The binder covers a largely helical surface of an HTH hxlR-type domain-containing protein from Pseudomonadota, where leucines and aromatic residues form a greasy strip bordered by polar and charged side chains.

Target sequence: MTSPLPDHYRQAPFAEDCAPRRILRLFSGKWTTMILHTLHLLGGTARPGKLQRSIPDLSKKMMTQTLRDLESQGLIRRNVRQIMPPHVDYSLTELGQTFVEPVELLYHWAIRNADALDRLARHEASTSE

The starting minibinder lays two helices against this surface: GSSDAEVKELEQMLKELQEVIAALADALNRLIKSSDGGDDKTKKAIQILEELLESLQKFAEEIEEYIKEEENQ

Predicted structure:
Amino acid sequence: MTSPLPDHYRQAPFAEDCAPRRILRLFSGKWTTMILHTLHLLGGTARPGKLQRSIPDLSKKMMTQTLRDLESQGLIRRNVRQIMPPHVDYSLTELGQTFVEPVELLYHWAIRNADALDRLARHEASTSE
Amino acid sequence: GSSDAEVKELEQMLKELQEVIAALADALNRLIKSSDGGDDKTKKAIQILEELLESLQKFAEEIEEYIKEEENQ
């Protein structure tokens, strides 16, 4: 049984084992690009719990640290929607949206080339010997 | 050695990646121009994009090397 890779990636864009998500993690070197991409896919705003559930490998500790970094960089904004009980979400800023544009091009490139990228990844893992 | 179709696929993938790299460089230039003396947050965002650009360029070199290996098989 083989699902068409483009349909599979569209139906499960957050699956940890897909080539597009692996590529985004590699080029960011951290969770920065993945969280920004995911905020974009969720409509530009999300609560931390939703972000964590949308990115299966992301621990709460790493998410919290990355969100602080992104806020300090001006790429996201923390919104306090209600103080009692506290309701907090995060949204992309205008600067964050500008950053996301090339990230989305990279993501779509990875989807279009998923088979070739998977073959490259298997080649590198096998060490071609 | 390698199939002609497989090499063409990799060459097309590399060409498309170079277009993404060019778009990223263009976005980076726009941010640099708009930041004119810029605040610390804009400078950090520029640094992140510069690091991404460098990583993509290195990845493109790896793909190119892989293509050469396939042509020699």
């Amino acid at each position: 049984m083989t699902s068409p890779l483009p349909d599979h990636y569209r139906q499960a864009p957050f699956a940890e084992d897909c080539a597009p998500r692996r590529i985004l993690r590699l080029f960011s070197g951290k969770w920065t690009t993945m969280i920004l991409h995911t905020l974009h896919l969720l409509g530009g705003t999300a609560r931390p719990g939703k972000l964590q559930r949308s990115i299966p490998d992301l621990s709460k500790k790493m998410m919290t640290q990355t969100l602080r970094d992104l806020e300090s960089q001006g790429l996201i904004r923390r919104n306090v929607r209600q103080i009692m009980p506290p309701h907090v979400d995060y949204s992309l800023t205008e600067l964050g949206q500008t950053f996301v544009e090339p990230v989305e091009l990279l993501y779509h490139w990875a989807i279009r080339n998923a088979d070739a990228l998977d073959r490259l990844a298997r080649h590198e893992a096998s060490t071609s010997e | 050695g390698s199939s002609d179709a497989e090499v063409k696929e990799l060459e097309q993938m590399l060409k498309e990646l170079q277009e993404v790299i060019a778009a990223l460089a263009d976005a980076l230039n726009r941010l640099i121009k708009s930041s004119d003396g810029g605040d610390d947050k804009t400078k950090k965002a520029i640094q992140i994009l510069e690091e991404l650009l460098e990583s993509l360029q290195k990845f493109a070199e790896e793909i190119e090397e892989y293509i050469k290996e396939e042509e020699n098989q």

All structures and binding effects here are computed predictions, and experiments might show otherwise. Each design is compared with the template, the best sequence so far. Swaps always refer to the binder, and the residues they contact belong to the target.

E16T/L56N replaces Glu16, which forms a salt bridge with target Arg112 and a hydrogen bond with Asn113, and Leu56, which rests on target Leu106. The pair is expected to reduce affinity sharply. No reliable binding arrangement emerges, perhaps because polar and hydrophobic contacts are disrupted together.

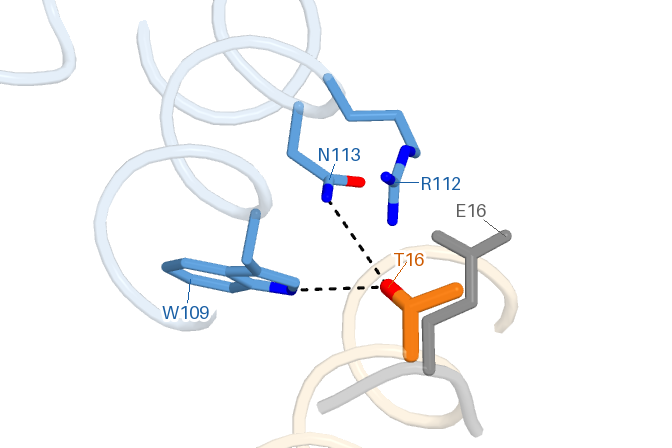
E16T, with the old side chain in gray, the new one in orange, and target Trp109, Arg112 and Asn113 in blue. Each close-up shows one of several predicted models, with close polar atoms joined by dashes; the text goes by what most predictions agree on, which may be fewer bonds.

In M13R/V20I/L56S, Leu56 changes along with Met13, which lies against target Trp109, Asn113, Ala116 and Leu117, and Val20, which meets Leu105, Leu106 and Trp109. A large reduction in affinity is expected. The binder cannot be placed with confidence, and putting charged or polar groups against greasy partners is a plausible cause.

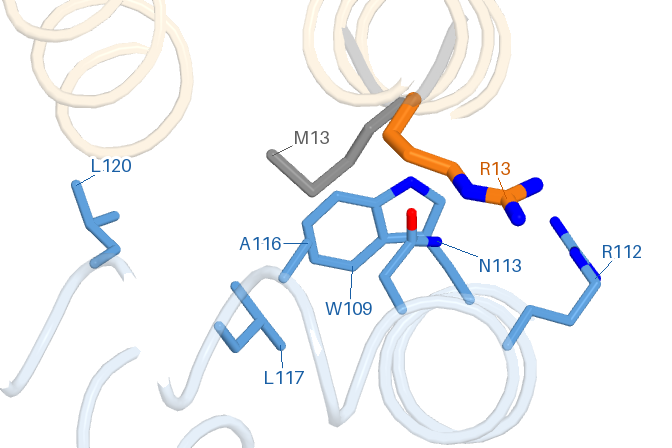
M13R beside target Trp109, Asn113, Ala116 and Leu117.

A45I/F59N alters Ala45, next to target Leu95, and Phe59, whose ring touches Ile23, Trp109 and Leu117. This design is expected to reduce affinity. Ile45 adds contacts with target Gln73, Leu75 and Phe99, but Asn59 only grazes Arg22, so the lost aromatic packing probably outweighs the gain.

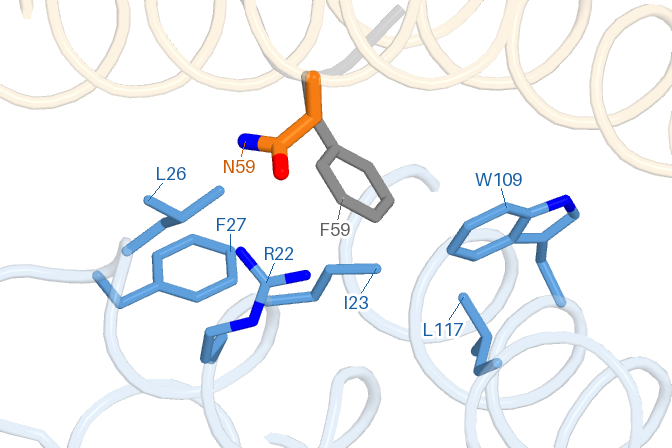
F59N with target Arg22, Ile23, Trp109 and Leu117.

M13H/K41Y changes the methionine beside target Trp109, plus Lys41, which lies along Gln73 and Gly74. The swaps are expected to reduce affinity greatly. There is no dependable model of the complex to show which is responsible.

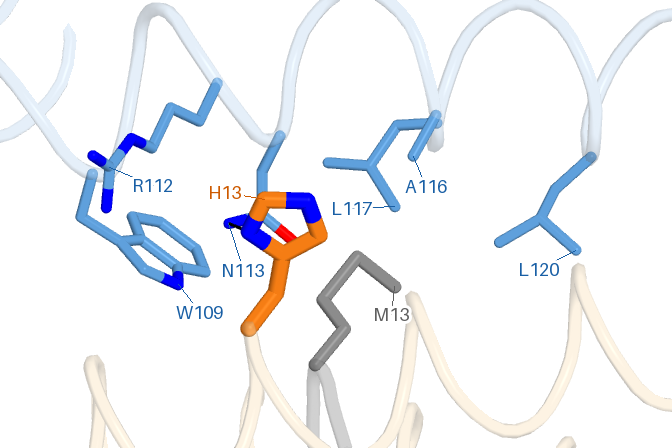
M13H near target Trp109, Asn113 and Leu117.

L24G/A45I removes the leucine touching target Pro102 and enlarges the alanine beside Leu95. Affinity is expected to stay about the same, and the template is retained. Gly24 hardly reaches Pro102 and binder Leu49 loses target Phe99, while Ile45 spans Leu75, Leu95 and Phe99. Gains and losses may cancel.

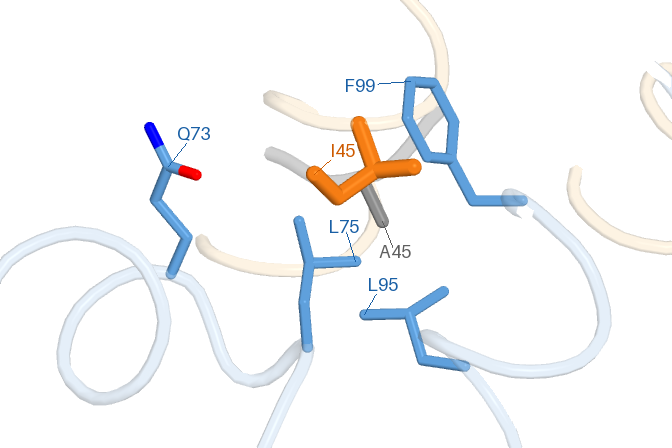
A45I among target Leu75, Leu95 and Phe99.

L49F/S55D/Y66E involves Leu49, against target Phe99; Ser55, which has no stable partner; and Tyr66, against Leu120 and His123. It is expected to enhance affinity and becomes the template. Phe49 reaches both Leu75 and Phe99, Asp55 hydrogen-bonds to Ser28, and Glu66 still touches Leu120. On the binder's first helix, Ala23 gains target Pro102, and Leu24 and Ala27 gain Phe99. Fuller packing and the new hydrogen bond may both help, though no swap is tested alone.

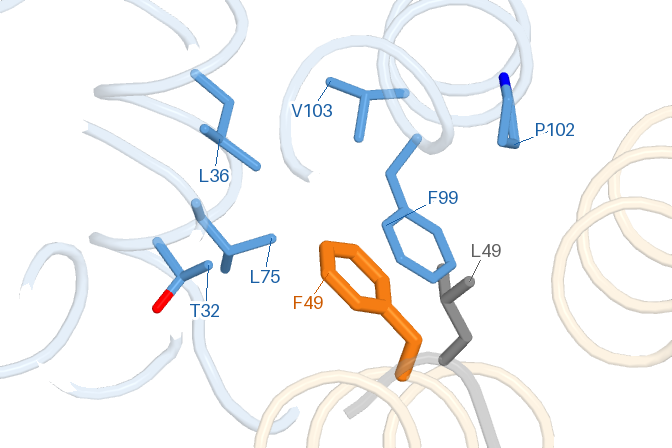
L49F with target Leu36, Leu75, Phe99 and Val103.

E16M/L28F replaces Glu16, hydrogen-bonded to target Asn113, and Leu28, which contacts Phe99. Expected affinity falls steeply. Met16 leans on Arg112 without the hydrogen bond, Phe28 finds no lasting partner, and binder Val20, Ala23 and Leu24 lose contacts. The larger ring may unsettle the first helix.

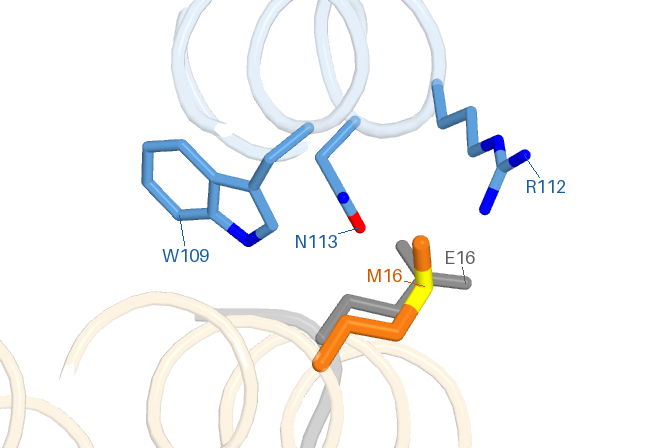
E16M near target Arg112 and Asn113, with the old binder overlaid on the new pose.

E9M/E16D/K44R changes Glu16 together with Glu9, which touches target Ala116 and pairs with Arg119, and Lys44, which touches Gln73. The combination is expected to reduce affinity. Asp16 pairs with Arg112 and Arg44 bonds to the backbone of Ser72. Met9 keeps its neighbors but cannot form a salt bridge, which may contribute, although binder Glu6 takes up Arg119.

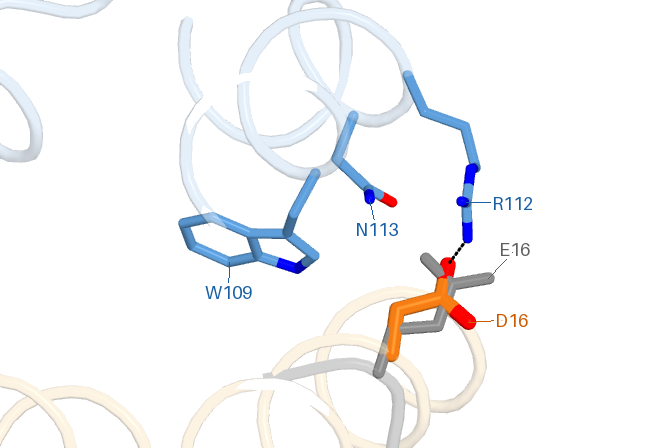
E16D beside target Trp109, Arg112 and Asn113.

E9D/L31F shortens the same Glu9 and replaces Leu31, which sits on target Leu95 and Phe99. Reduced affinity is expected. Asp9 keeps the salt bridge but loses Ala116, and Phe31 trades Phe99 for Thr98. Binder Leu24 and Ala27 also leave Phe99, suggesting that the helix sits less snugly.

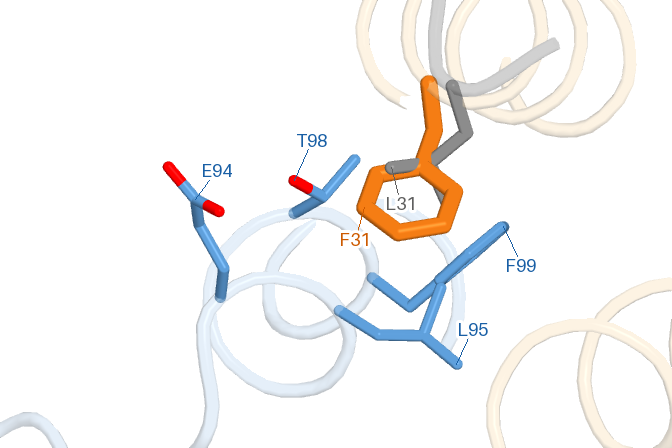
L31F with target Leu95, Thr98 and Phe99.

L31N/F49L alters two residues touching target Phe99: Leu31, which also meets Leu95, and Phe49, which also meets Leu75. These swaps are expected to reduce affinity. Asn31 hydrogen-bonds to Thr98 but gives up Phe99, and Leu49 falls short of Leu75. The polar bond apparently does not repay the thinner hydrophobic cover.

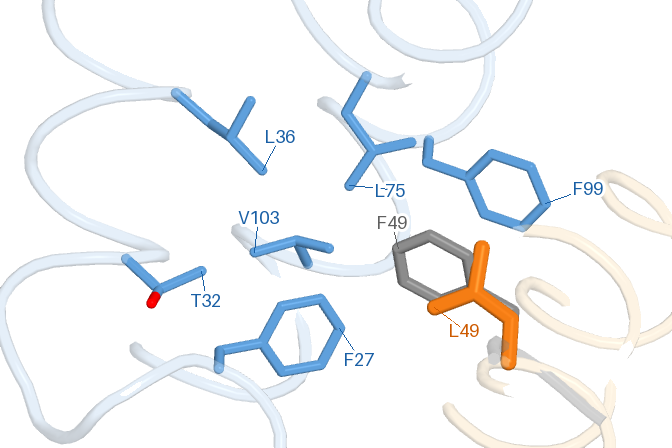
F49L among target Leu36, Leu75 and Phe99.

E9L/I48L/L56F changes the binder's partners for target Arg119, Gln73 and Leu106, respectively. It is expected to reduce affinity markedly. Leu9 merely brushes Arg119, Leu48 meets Phe99, and Phe56 stays on Leu106, while the first helix sheds contacts with Phe99 and Pro102. The missing salt bridge and the ring's bulk could both matter.

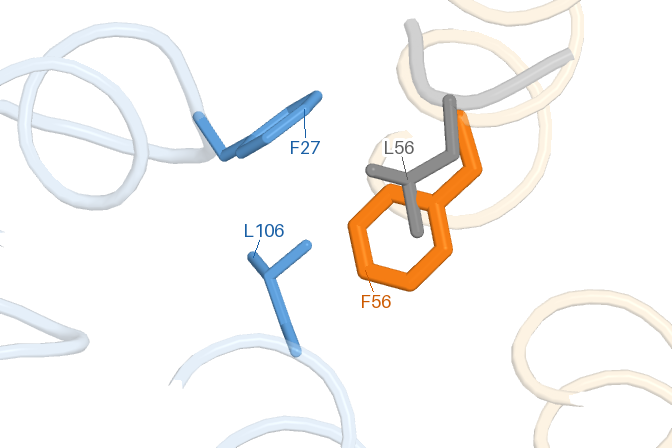
L56F beside target Phe27 and Leu106.

E16F/L31H puts rings in place of Glu16, bonded to target Asn113, and Leu31, on Leu95 and Phe99. The expected effect is reduced affinity. Phe16 only skims Trp109 and Arg112, and His31 retains just Leu95, so neither seems to replace the interaction it removes.

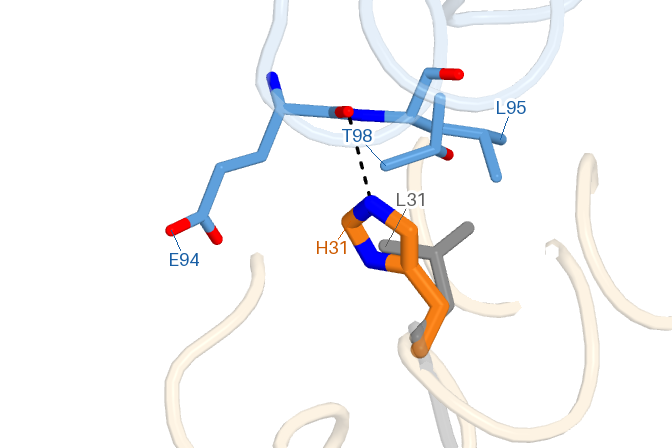
L31H near target Leu95 and Thr98, with the old binder overlaid on the new pose.

A45F/F59L swaps Ala45, touching target Leu75 and Leu95, and Phe59, touching Ile23, Trp109, Leu117 and Leu120. The design is expected to reduce affinity. Phe45 exchanges Leu95 for Phe99, Leu59 gains Pro20 but loses Ile23 and Leu120, and binder Glu16 loses its hydrogen bond. Leucine may fill this site less well than a ring.

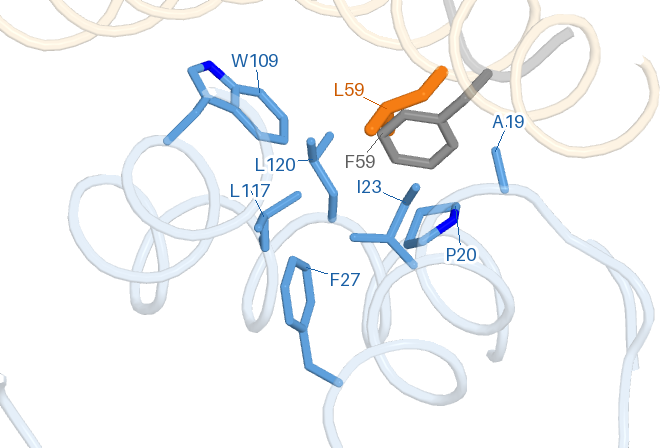
F59L with target Pro20, Ile23, Trp109, Leu117 and Leu120.

V20A/L56K changes two neighbors of target Leu106, of which Val20 also meets Leu105 and Trp109. A severe reduction in affinity is expected. The binder finds no convincing placement, possibly because alanine leaves a gap while lysine brings charge into a nonpolar patch.

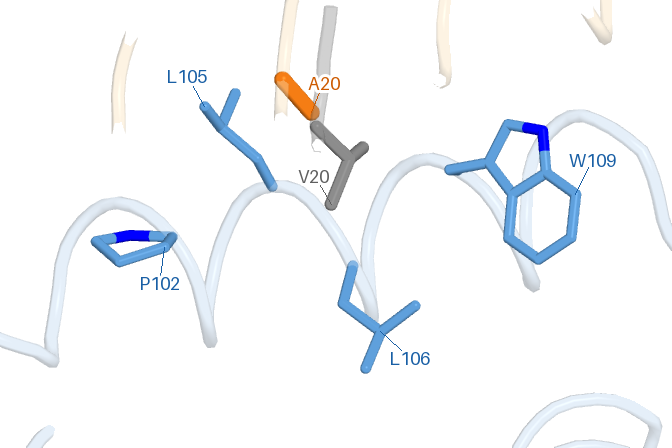
V20A near target Leu105, Leu106 and Trp109, with the variant overlaid on the earlier design's pose.

A23M/F49M/E66M replaces Ala23, on target Pro102; Phe49, on Leu75 and Phe99; and Glu66, on Leu120. Together they are expected to reduce affinity greatly. Met23 moves to Leu105, Met49 keeps only Phe99, and Met66 stays on Leu120. Binder Leu24, Ala27 and Leu28 all lose target Phe99, perhaps because the longer residue at 23 props their helix away.

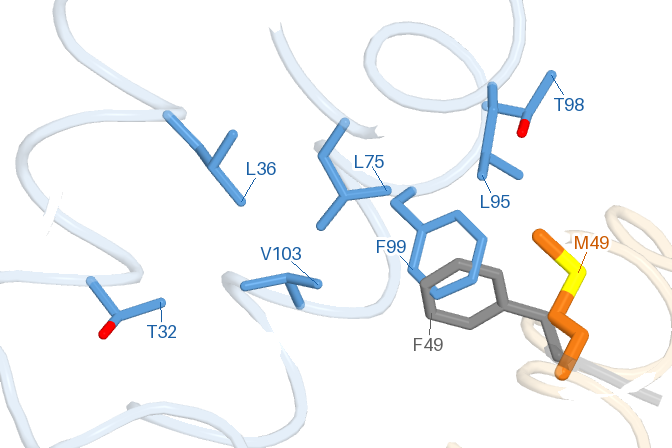
F49M among target Leu75, Leu95 and Phe99.

E6I/M13A changes Glu6, which has no persistent contact, and Met13, which lies against target Trp109, Asn113, Ala116 and Leu117. The pair is expected to enhance affinity and is carried forward. Ile6 rests against Arg119, while Ala13 keeps the backbone hydrogen bond to Trp109 and the contact with Asn113. Isoleucine may cover the arginine's aliphatic stem while alanine eases crowding, but their contributions cannot be separated.

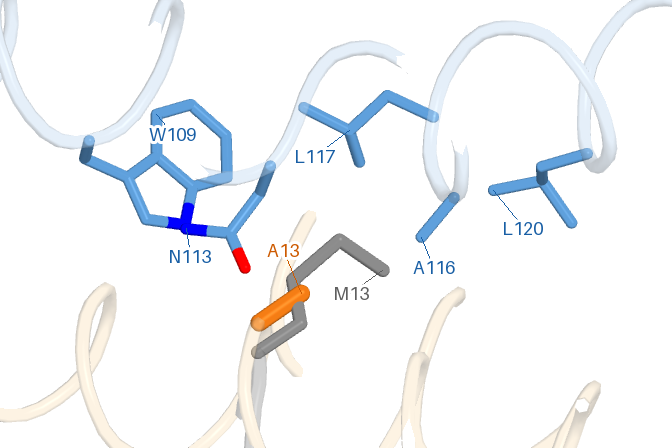
M13A beside target Trp109, Asn113, Ala116 and Leu117.

The best design overall carries E6I/M13A/L49F/S55D/Y66E and is expected to enhance affinity greatly over the start: GSSDAIVKELEQALKELQEVIAALADALNRLIKSSDGGDDKTKKAIQIFEELLEDLQKFAEEIEEEIKEEENQ

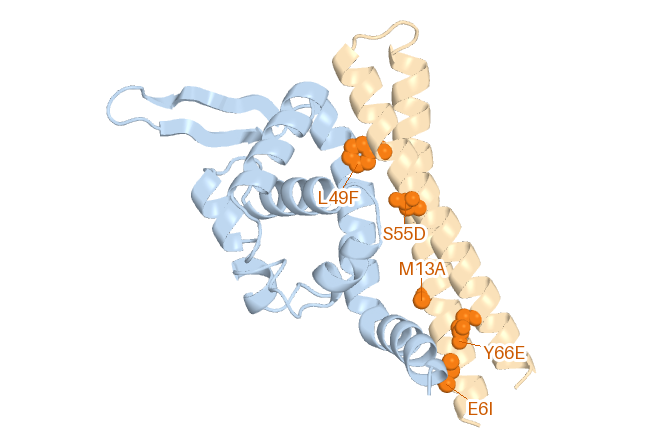
The final complex, with the target in pale blue, the binder in pale orange, and side chains that differ from the start as orange spheres.

The predictions favor a binder that covers the target's greasy strip with closely fitted nonpolar side chains. On the first helix, Leu17 and Val20 meet target Trp109, small Ala23 meets Pro102, and Leu24, Ala27, Leu28 and Leu31 gather around Phe99. On the second, phenylalanine is favored at 49, against target Leu75 and Phe99, and at 59, against Trp109 and Leu117, with Leu52 and Leu56 between them on target Phe27. Along the edges, acidic Glu9, Glu16 and Asp55 suit target Arg119, the Arg112 and Asn113 pair, and Ser28, respectively. Alanine at 13 is favored in combination with isoleucine at 6.

Because swaps always come in groups, the cautions are inferences. The predictions disfavor designs with polar, charged or aromatic replacements for binder Leu56, arginine or histidine at 13, loss of the ring at 49 or 59, added bulk at 23 or 28, or the substitutes tried for Glu9, Glu16 and Leu31. They also tend to disfavor gaining a local contact at the cost of the first helix's packing on target Phe99 and Pro102.